# Mutating a helical minibinder against a Vagococcus HD domain protein

The site on this HD domain-containing protein from Vagococcus posed a problem of mixed chemistry. Aromatic and aliphatic side chains lay among charged groups on its helices and loops, so a binder had to cover greasy surface without stranding polar atoms. The starting design was a 63-residue minibinder with two helices. All structures and outcomes here were computed by a structure prediction model, and none was tested experimentally.

Target sequence: MDKIDVYEAVQQFVVMQLEDDATGHGLDHIKRMVALAQHLASFETTAVVNMTRVELGAWLHETFDSKLVRDVDERERQLRALLNAHHMPESEQVALLTLIKTVSYQRTLSHPSVLEDSIEAKIVRDADFLDALGAIGIARAFYYGGAKGDQIYHPDVLPREVLTADNYRLSNTVVNHFYEKLFLLPDLMSTTQGKKIAHERVAVMKEFLNSFYKEWHFALEDK

Starting binder: HKERALEEVLRYMRALDRFFDSRRRRLAASGGGGSPELIAAARAAQRISHDAFQDALEEIERS

Co-folded model of the target and the binder:
Amino acid sequence: MDKIDVYEAVQQFVVMQLEDDATGHGLDHIKRMVALAQHLASFETTAVVNMTRVELGAWLHETFDSKLVRDVDERERQLRALLNAHHMPESEQVALLTLIKTVSYQRTLSHPSVLEDSIEAKIVRDADFLDALGAIGIARAFYYGGAKGDQIYHPDVLPREVLTADNYRLSNTVVNHFYEKLFLLPDLMSTTQGKKIAHERVAVMKEFLNSFYKEWHFALEDK
Amino acid sequence: HKERALEEVLRYMRALDRFFDSRRRRLAASGGGGSPELIAAARAAQRISHDAFQDALEEIERS
Repeated sequence: MDKIDVYEAVQQFVVMQLEDDATGHGLDHIKRMVALAQHLASFETTAVVNMTRVELGAWLHETFDSKLVRDVDERERQLRALLNAHHMPESEQVALLTLIKTVSYQRTLSHPSVLEDSIEAKIVRDADFLDALGAIGIARAFYYGGAKGDQIYHPDVLPREVLTADNYRLSNTVVNHFYEKLFLLPDLMSTTQGKKIAHERVAVMKEFLNSFYKEWHFALEDK
Repeated sequence: HKERALEEVLRYMRALDRFFDSRRRRLAASGGGGSPELIAAARAAQRISHDAFQDALEEIERS
């Protein structure tokens, strides 16, 4: 297996898929994830990190996301064929696919039943979560919310603890999403460095919300 | 006027506290699906909410 050839092939596989999808899950997100993953890995002192698997995992982390992919089984078949064509050993293919599937399931926060203990899975998951936080995370949340038809904020549209068939169809607000999901992420980080960065990024988000509420409140005073 | 605007913010803050309390109770209940990590995360998220409203709460108290 030529690692450079496999890496380039996976990049092209993902880029071709993203050209049909202009949401907040684009190429820039993946590049930030790879950079974050490299940074997190540099702080691991007790384990040898397989960086090829980490970087491939970051590129492929959304490959099996049913919210983004119409036919997940076909996508997996295409990926397996590509990895075989580049002579990736079967054991490495199994490890990579397990990582991608684990990270994809854990993004829902509702299926912790399959926990992968690998340092590579922890790093990829933390990198993905970190990109949902901080100044970039704020921008992404509103961009995605706009594409989905969510409102920015409404004091009478309440946060939802459990999504049901009835309530998931209702328009939500982006501010509710901060409390429903994003503010859970710092204490769900698996790496020490990931947790440190998550807390720093949440501090930015708290200051954003503090200012947001004051500006929203000020505008209502004109009534 | 100003009192009506502040009441809307306070109403949302109270709704958030009810949401946080409900989530905490569900995660702690038998069969509720709460791991120690998720329960701690839920508690931390509530503290983040209180911090984010800090200045608005002080304004309301002064009025």

Each mutant was compared with the parent sequence, the best design up to that point. Mutations always refer to binder positions.

## 1. V9M + E37D + E59L

This mutant was predicted to bind much more weakly and was dropped. In the first helix, Met9 lay against the target's His217, as valine had. In the second, Asp37 stayed as peripheral as glutamate, and Leu59 only grazed the target's Lys214 and Glu221. The binder's Tyr12 and Arg23 lost some contacts, but no single cause stood out.

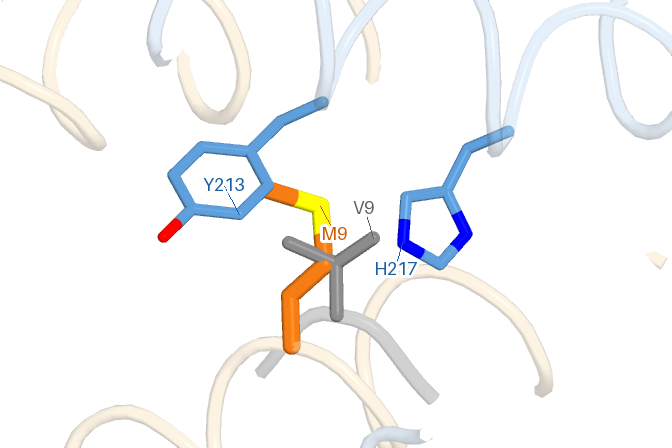
V9M near target Tyr213 and His217, with the old side chain gray, the new one orange and target residues blue. The close-ups each come from a single predicted structure, whose polar contacts are dashed; the text counts only contacts that most of the models share.

## 2. S22N

Predicted binding was about the same with S22N, so the parent sequence stayed. Asparagine kept serine's hydrogen bond to the target's Glu161 and added packing, while the binder's Arg23 and Arg26 lost contacts with that glutamate. These changes may have cancelled out.

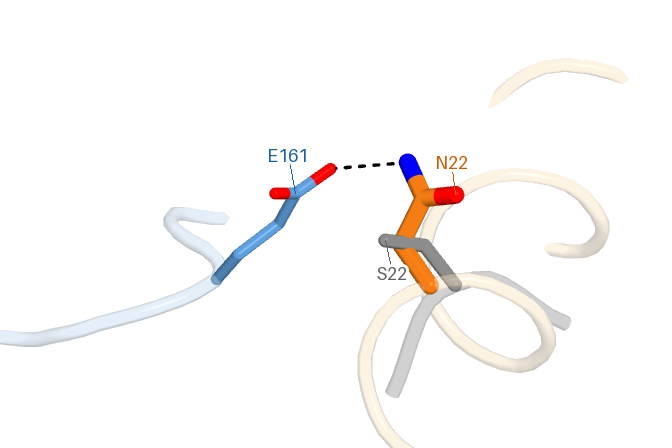
S22N beside target Glu161.

## 3. Y12D + L38A + F53H

The model predicted far weaker binding and could not place this mutant reliably. The binder's Tyr12 had packed against target Tyr153, Pro155, Val175 and Tyr213 and hydrogen-bonded to Asn176. Binder Phe53 had met target Tyr213, whereas Leu38 was marginal. Putting charged or polar groups on this largely hydrophobic surface was probably costly, though the mutations were not separated.

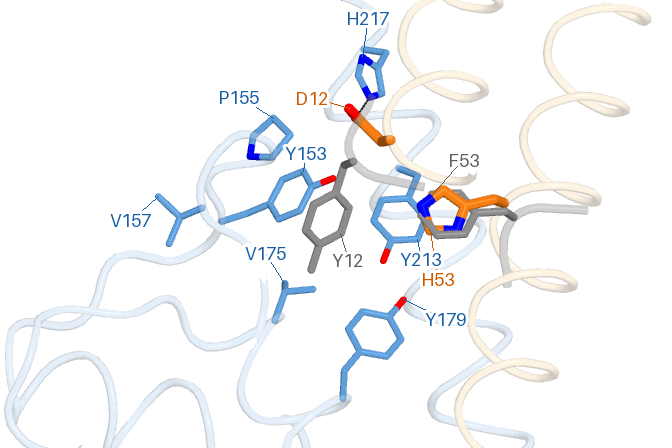
Y12D and F53H among target residues including Tyr153, Pro155, Val175 and Tyr213.

## 4. A40V + A42R

Much weaker binding was predicted here, with no dependable docked structure. The two alanines, in the second helix, had only brushed the target's Asp187 and Leu184, respectively. Such slight contacts did not explain the loss, although larger side chains might have disturbed the binder's own fold.

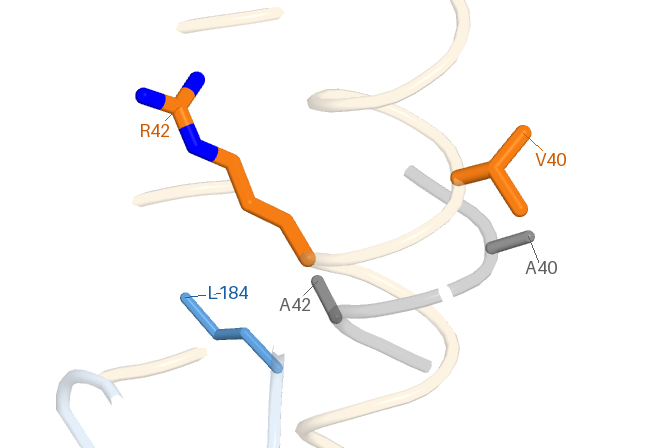
A42R and A40V with target Leu184.

## 5. A41P + I48T

This pair was expected to bind far more weakly, and its position on the target was uncertain. The binder's Ala41 had rested on target Leu184 and Leu188, and Ile48 on target Phe183, Val202 and Lys206. Proline tends to break helices and threonine offers less nonpolar surface than isoleucine, so either could have been responsible.

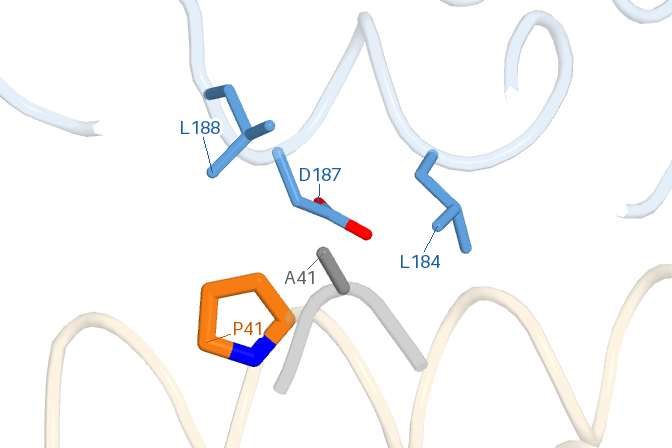
A41P near target Leu184, Asp187 and Leu188.

## 6. R4A + F20Y + E37Q

This mutant was predicted to bind more tightly and became the parent sequence. Tyr20 kept phenylalanine's packing on the target's Tyr179 and added a hydrogen bond to its backbone, while the binder's Arg23 lost one there. Gln37, unlike the peripheral glutamate, packed on target Leu188 and hydrogen-bonded to the Asp187 backbone. A neutral amide plausibly suited that acidic neighbor better. Position 4 made no steady contact before or after, and no mutation could be credited alone.

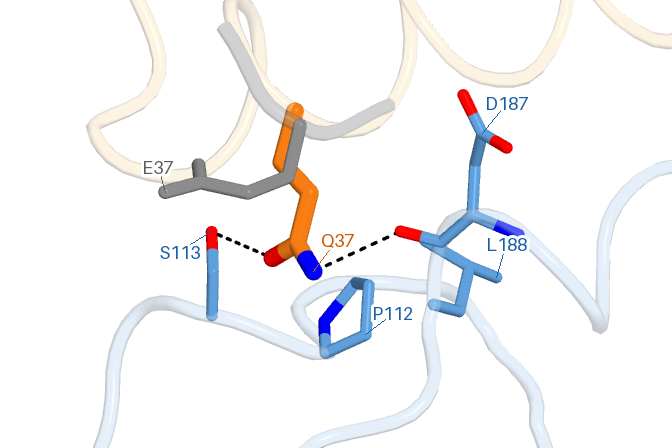
E37Q with target Pro112, Ser113, Asp187 and Leu188.

## 7. R23Q + A52K + A56M

Predicted binding was much weaker, and the mutant was discarded. Gln23 lost arginine's contacts with the target's Glu161 and Glu180. Lys52 kept alanine's packing on target Leu209 and hydrogen-bonded to Tyr179, while Met56 reached Tyr213, which alanine had only skimmed. Binder Tyr20 also stopped packing on target Tyr179. Placing lysine's charge in nonpolar surroundings may have contributed.

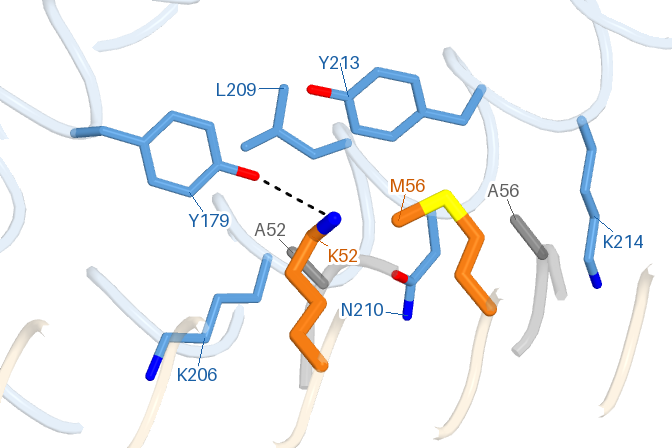
A52K and A56M near target Tyr179, Leu209, Asn210 and Tyr213.

## 8. L16F + F19M

The prediction was far weaker binding, with no reliable placement. In the first helix, Leu16 had fitted against the target's Pro159 and Tyr179, and Phe19 had covered target Pro159, Arg160, Glu161 and Glu180. Both replacements were hydrophobic, which suggested that shape mattered at one or both positions.

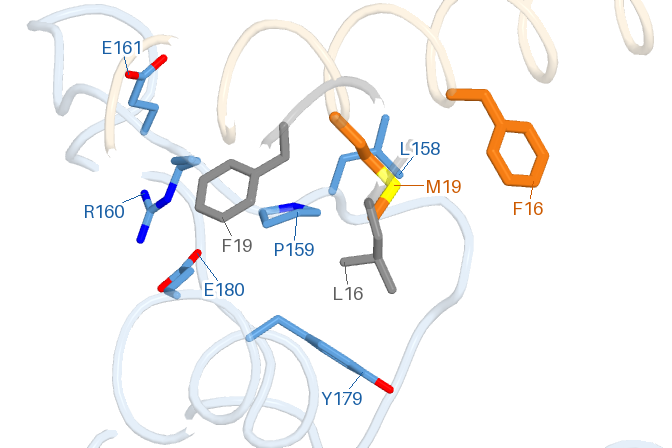
F19M and L16F, laid onto the earlier design's pose, near target Pro159, Glu161, Tyr179 and Glu180.

## 9. H1S

H1S left predicted binding essentially unchanged and was not kept. The binder's first residue traded packing on the target's Lys223 for a backbone-to-backbone hydrogen bond with Leu220. Its side chain seemed to matter little.

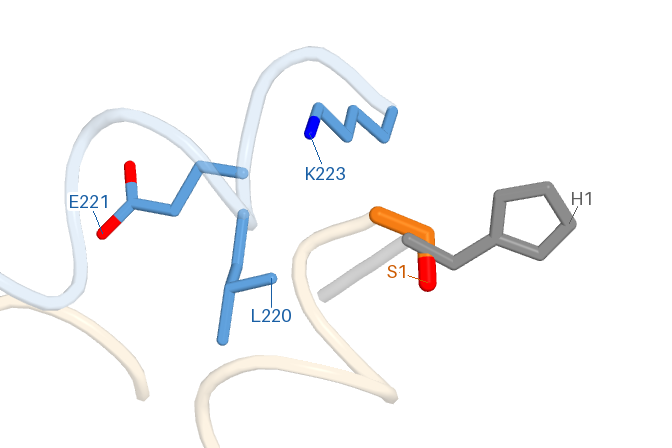
H1S near target Leu220, Glu221 and Lys223.

## 10. R23F + E59D

This mutant was predicted to bind about as tightly as the parent sequence, which remained in place. Phe23 exchanged arginine's contacts with the target's Glu161 and Glu180 for packing on His111 and Leu184. Asp59 kept glutamate's packing on target Lys214 and added a salt bridge. Arginine was therefore dispensable at position 23, at least in this combination.

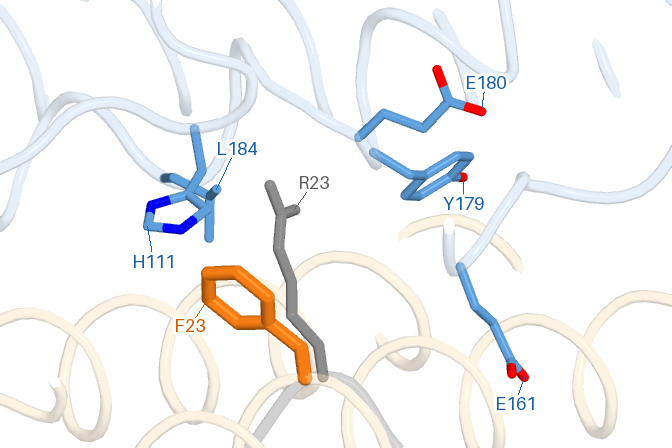
R23F among target His111, Glu161, Glu180 and Leu184.

## 11. F19S + A45W

Binding was expected to be much weaker, and the model found no convincing arrangement. Serine removed the ring that had covered the target's Pro159 to Glu161 loop. Tryptophan added great bulk where the binder's Ala45 had sat against target Phe183. Lost packing, crowding or both could have accounted for the result.

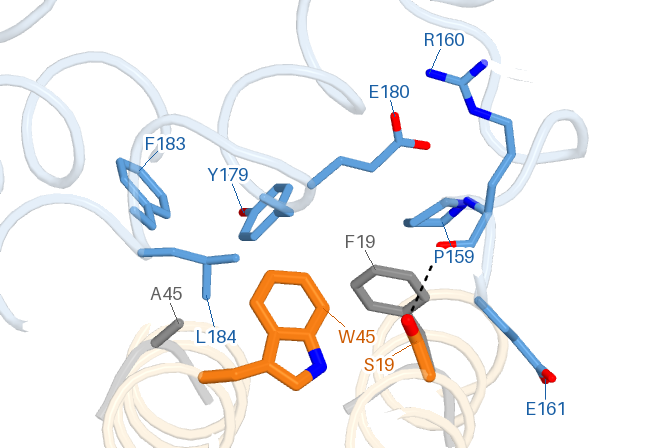
F19S and A45W near target Pro159, Glu161, Phe183 and Leu184.

## 12. G34N

No real change in binding was predicted for G34N, and it was set aside. At the start of the second helix, asparagine reached the target's Pro112, where glycine had made no steady contact. The binder's Arg23 and Ala52 lost hydrogen bonds, perhaps offsetting this.

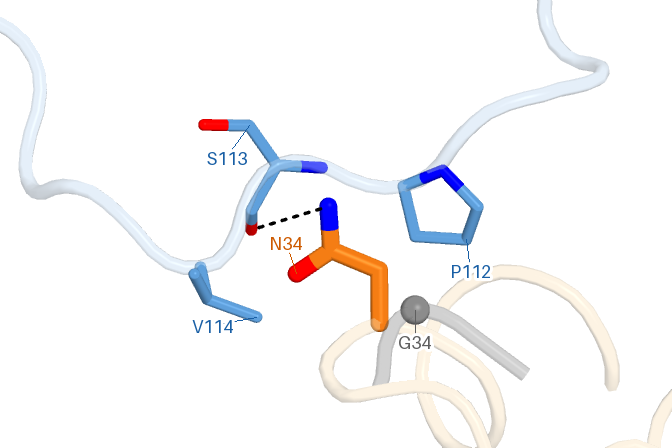
G34N near target Pro112, Ser113 and Val114.

## 13. L38F

With L38F, predicted binding stayed level, so leucine was retained. The ring kept leucine's contact with the target's Leu188 and extended to Leu109 and Pro112. Extra packing at this edge apparently added little.

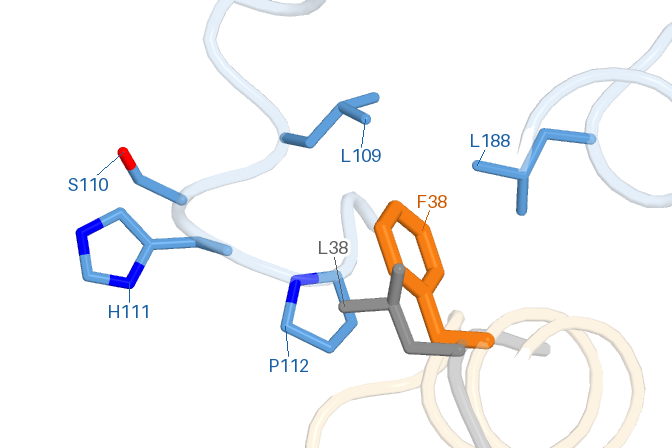
L38F with target Leu109, Pro112 and Leu188.

## 14. R11P + F19E + G33Q

A large weakening of binding was predicted, and the docking was unreliable. Pro11 removed arginine's salt bridge to the target's Asp156 and probably strained the first helix. Glu19 replaced a ring with a negative charge where target Glu161 and Glu180 could repel it. Gly33, in the binder's loop, had made no steady contact. The individual effects were unresolved.

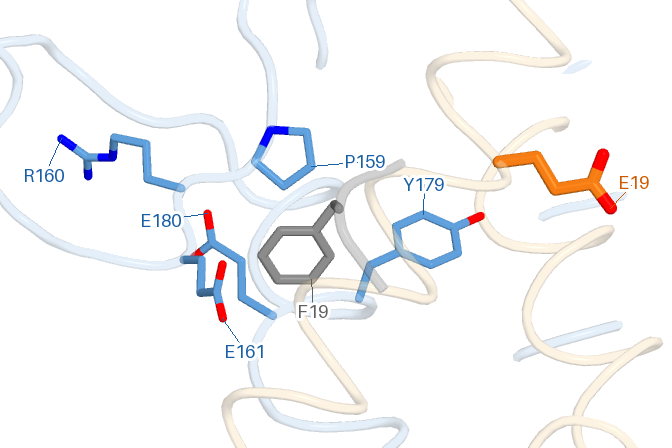
F19E, laid onto the earlier design's pose, near target Pro159, Glu161 and Glu180.

## 15. A52I

A52I was predicted to bind more tightly and was carried forward. Alanine had packed only on the target's Leu209, but isoleucine also reached Tyr179, Phe183, Lys206 and Tyr213. This single mutation apparently filled a hydrophobic hollow. The lysine in mutant 7 had also been larger than alanine, but was charged and packed less widely.

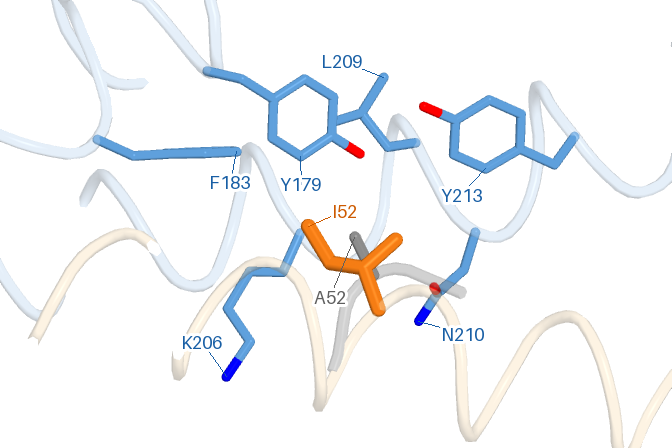
A52I among target Tyr179, Phe183, Lys206, Leu209 and Tyr213.

## 16. A29E + S35A

Tighter binding was predicted for this pair, which was adopted. Position 29 made no steady contact in either form, and position 35 still only grazed the target's Pro112. Binder Tyr12 gained packing on target Leu158 and Tyr179, but the mutated residues' own contacts did not explain the improvement. Alanine may have steadied the second helix.

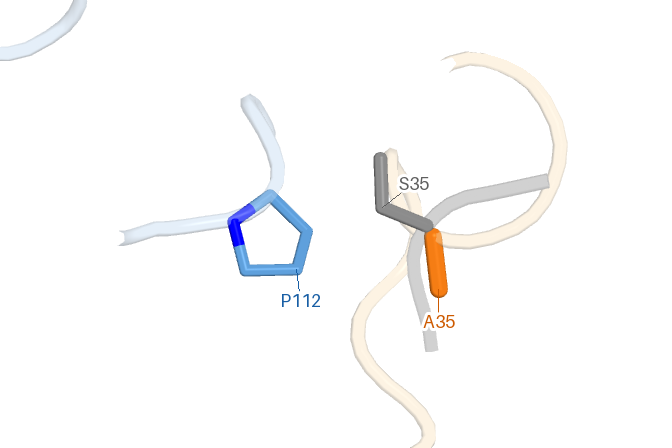
S35A near target Pro112.

## The resulting design

Mutant 16 was the best overall, carrying R4A + F20Y + A29E + S35A + E37Q + A52I. It was predicted to bind much more tightly than the starting design, with a confidently modelled interface.

Final binder: HKEAALEEVLRYMRALDRFYDSRRRRLAESGGGGAPQLIAAARAAQRISHDIFQDALEEIERS

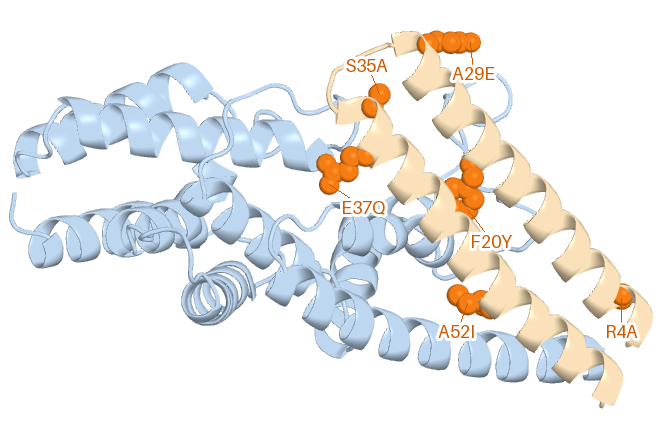
The final complex, with the target pale blue, the binder pale orange and side chains that differ from the start as orange spheres.

## What the target wants

The predictions favored hydrophobic cover around the target's Tyr179, Phe183 and Tyr213 and its Pro159 loop. The binder supplied it with aromatic rings at 12, 19, 20 and 53, aliphatic side chains at 16, 48 and 52, and small alanines at 41 and 45. Isoleucine at 52 had the clearest support, having helped on its own.

Polar contacts lined the edges: binder Arg11 with target Asp156, Ser22 and Arg26 with Glu161, and Asp51 with Lys206. Tyr20 and Gln37, which hydrogen-bonded to the target's backbone, were favored as part of one combination. Positions 1, 22, 34 and 38 tolerated substitution without a predicted gain.

The predictions argued against replacing Phe19, putting prolines within the helices, placing charges on the hydrophobic face, and enlarging the alanines at 40, 42 and 45. Each warning came from combined mutations, so none was established for a single position.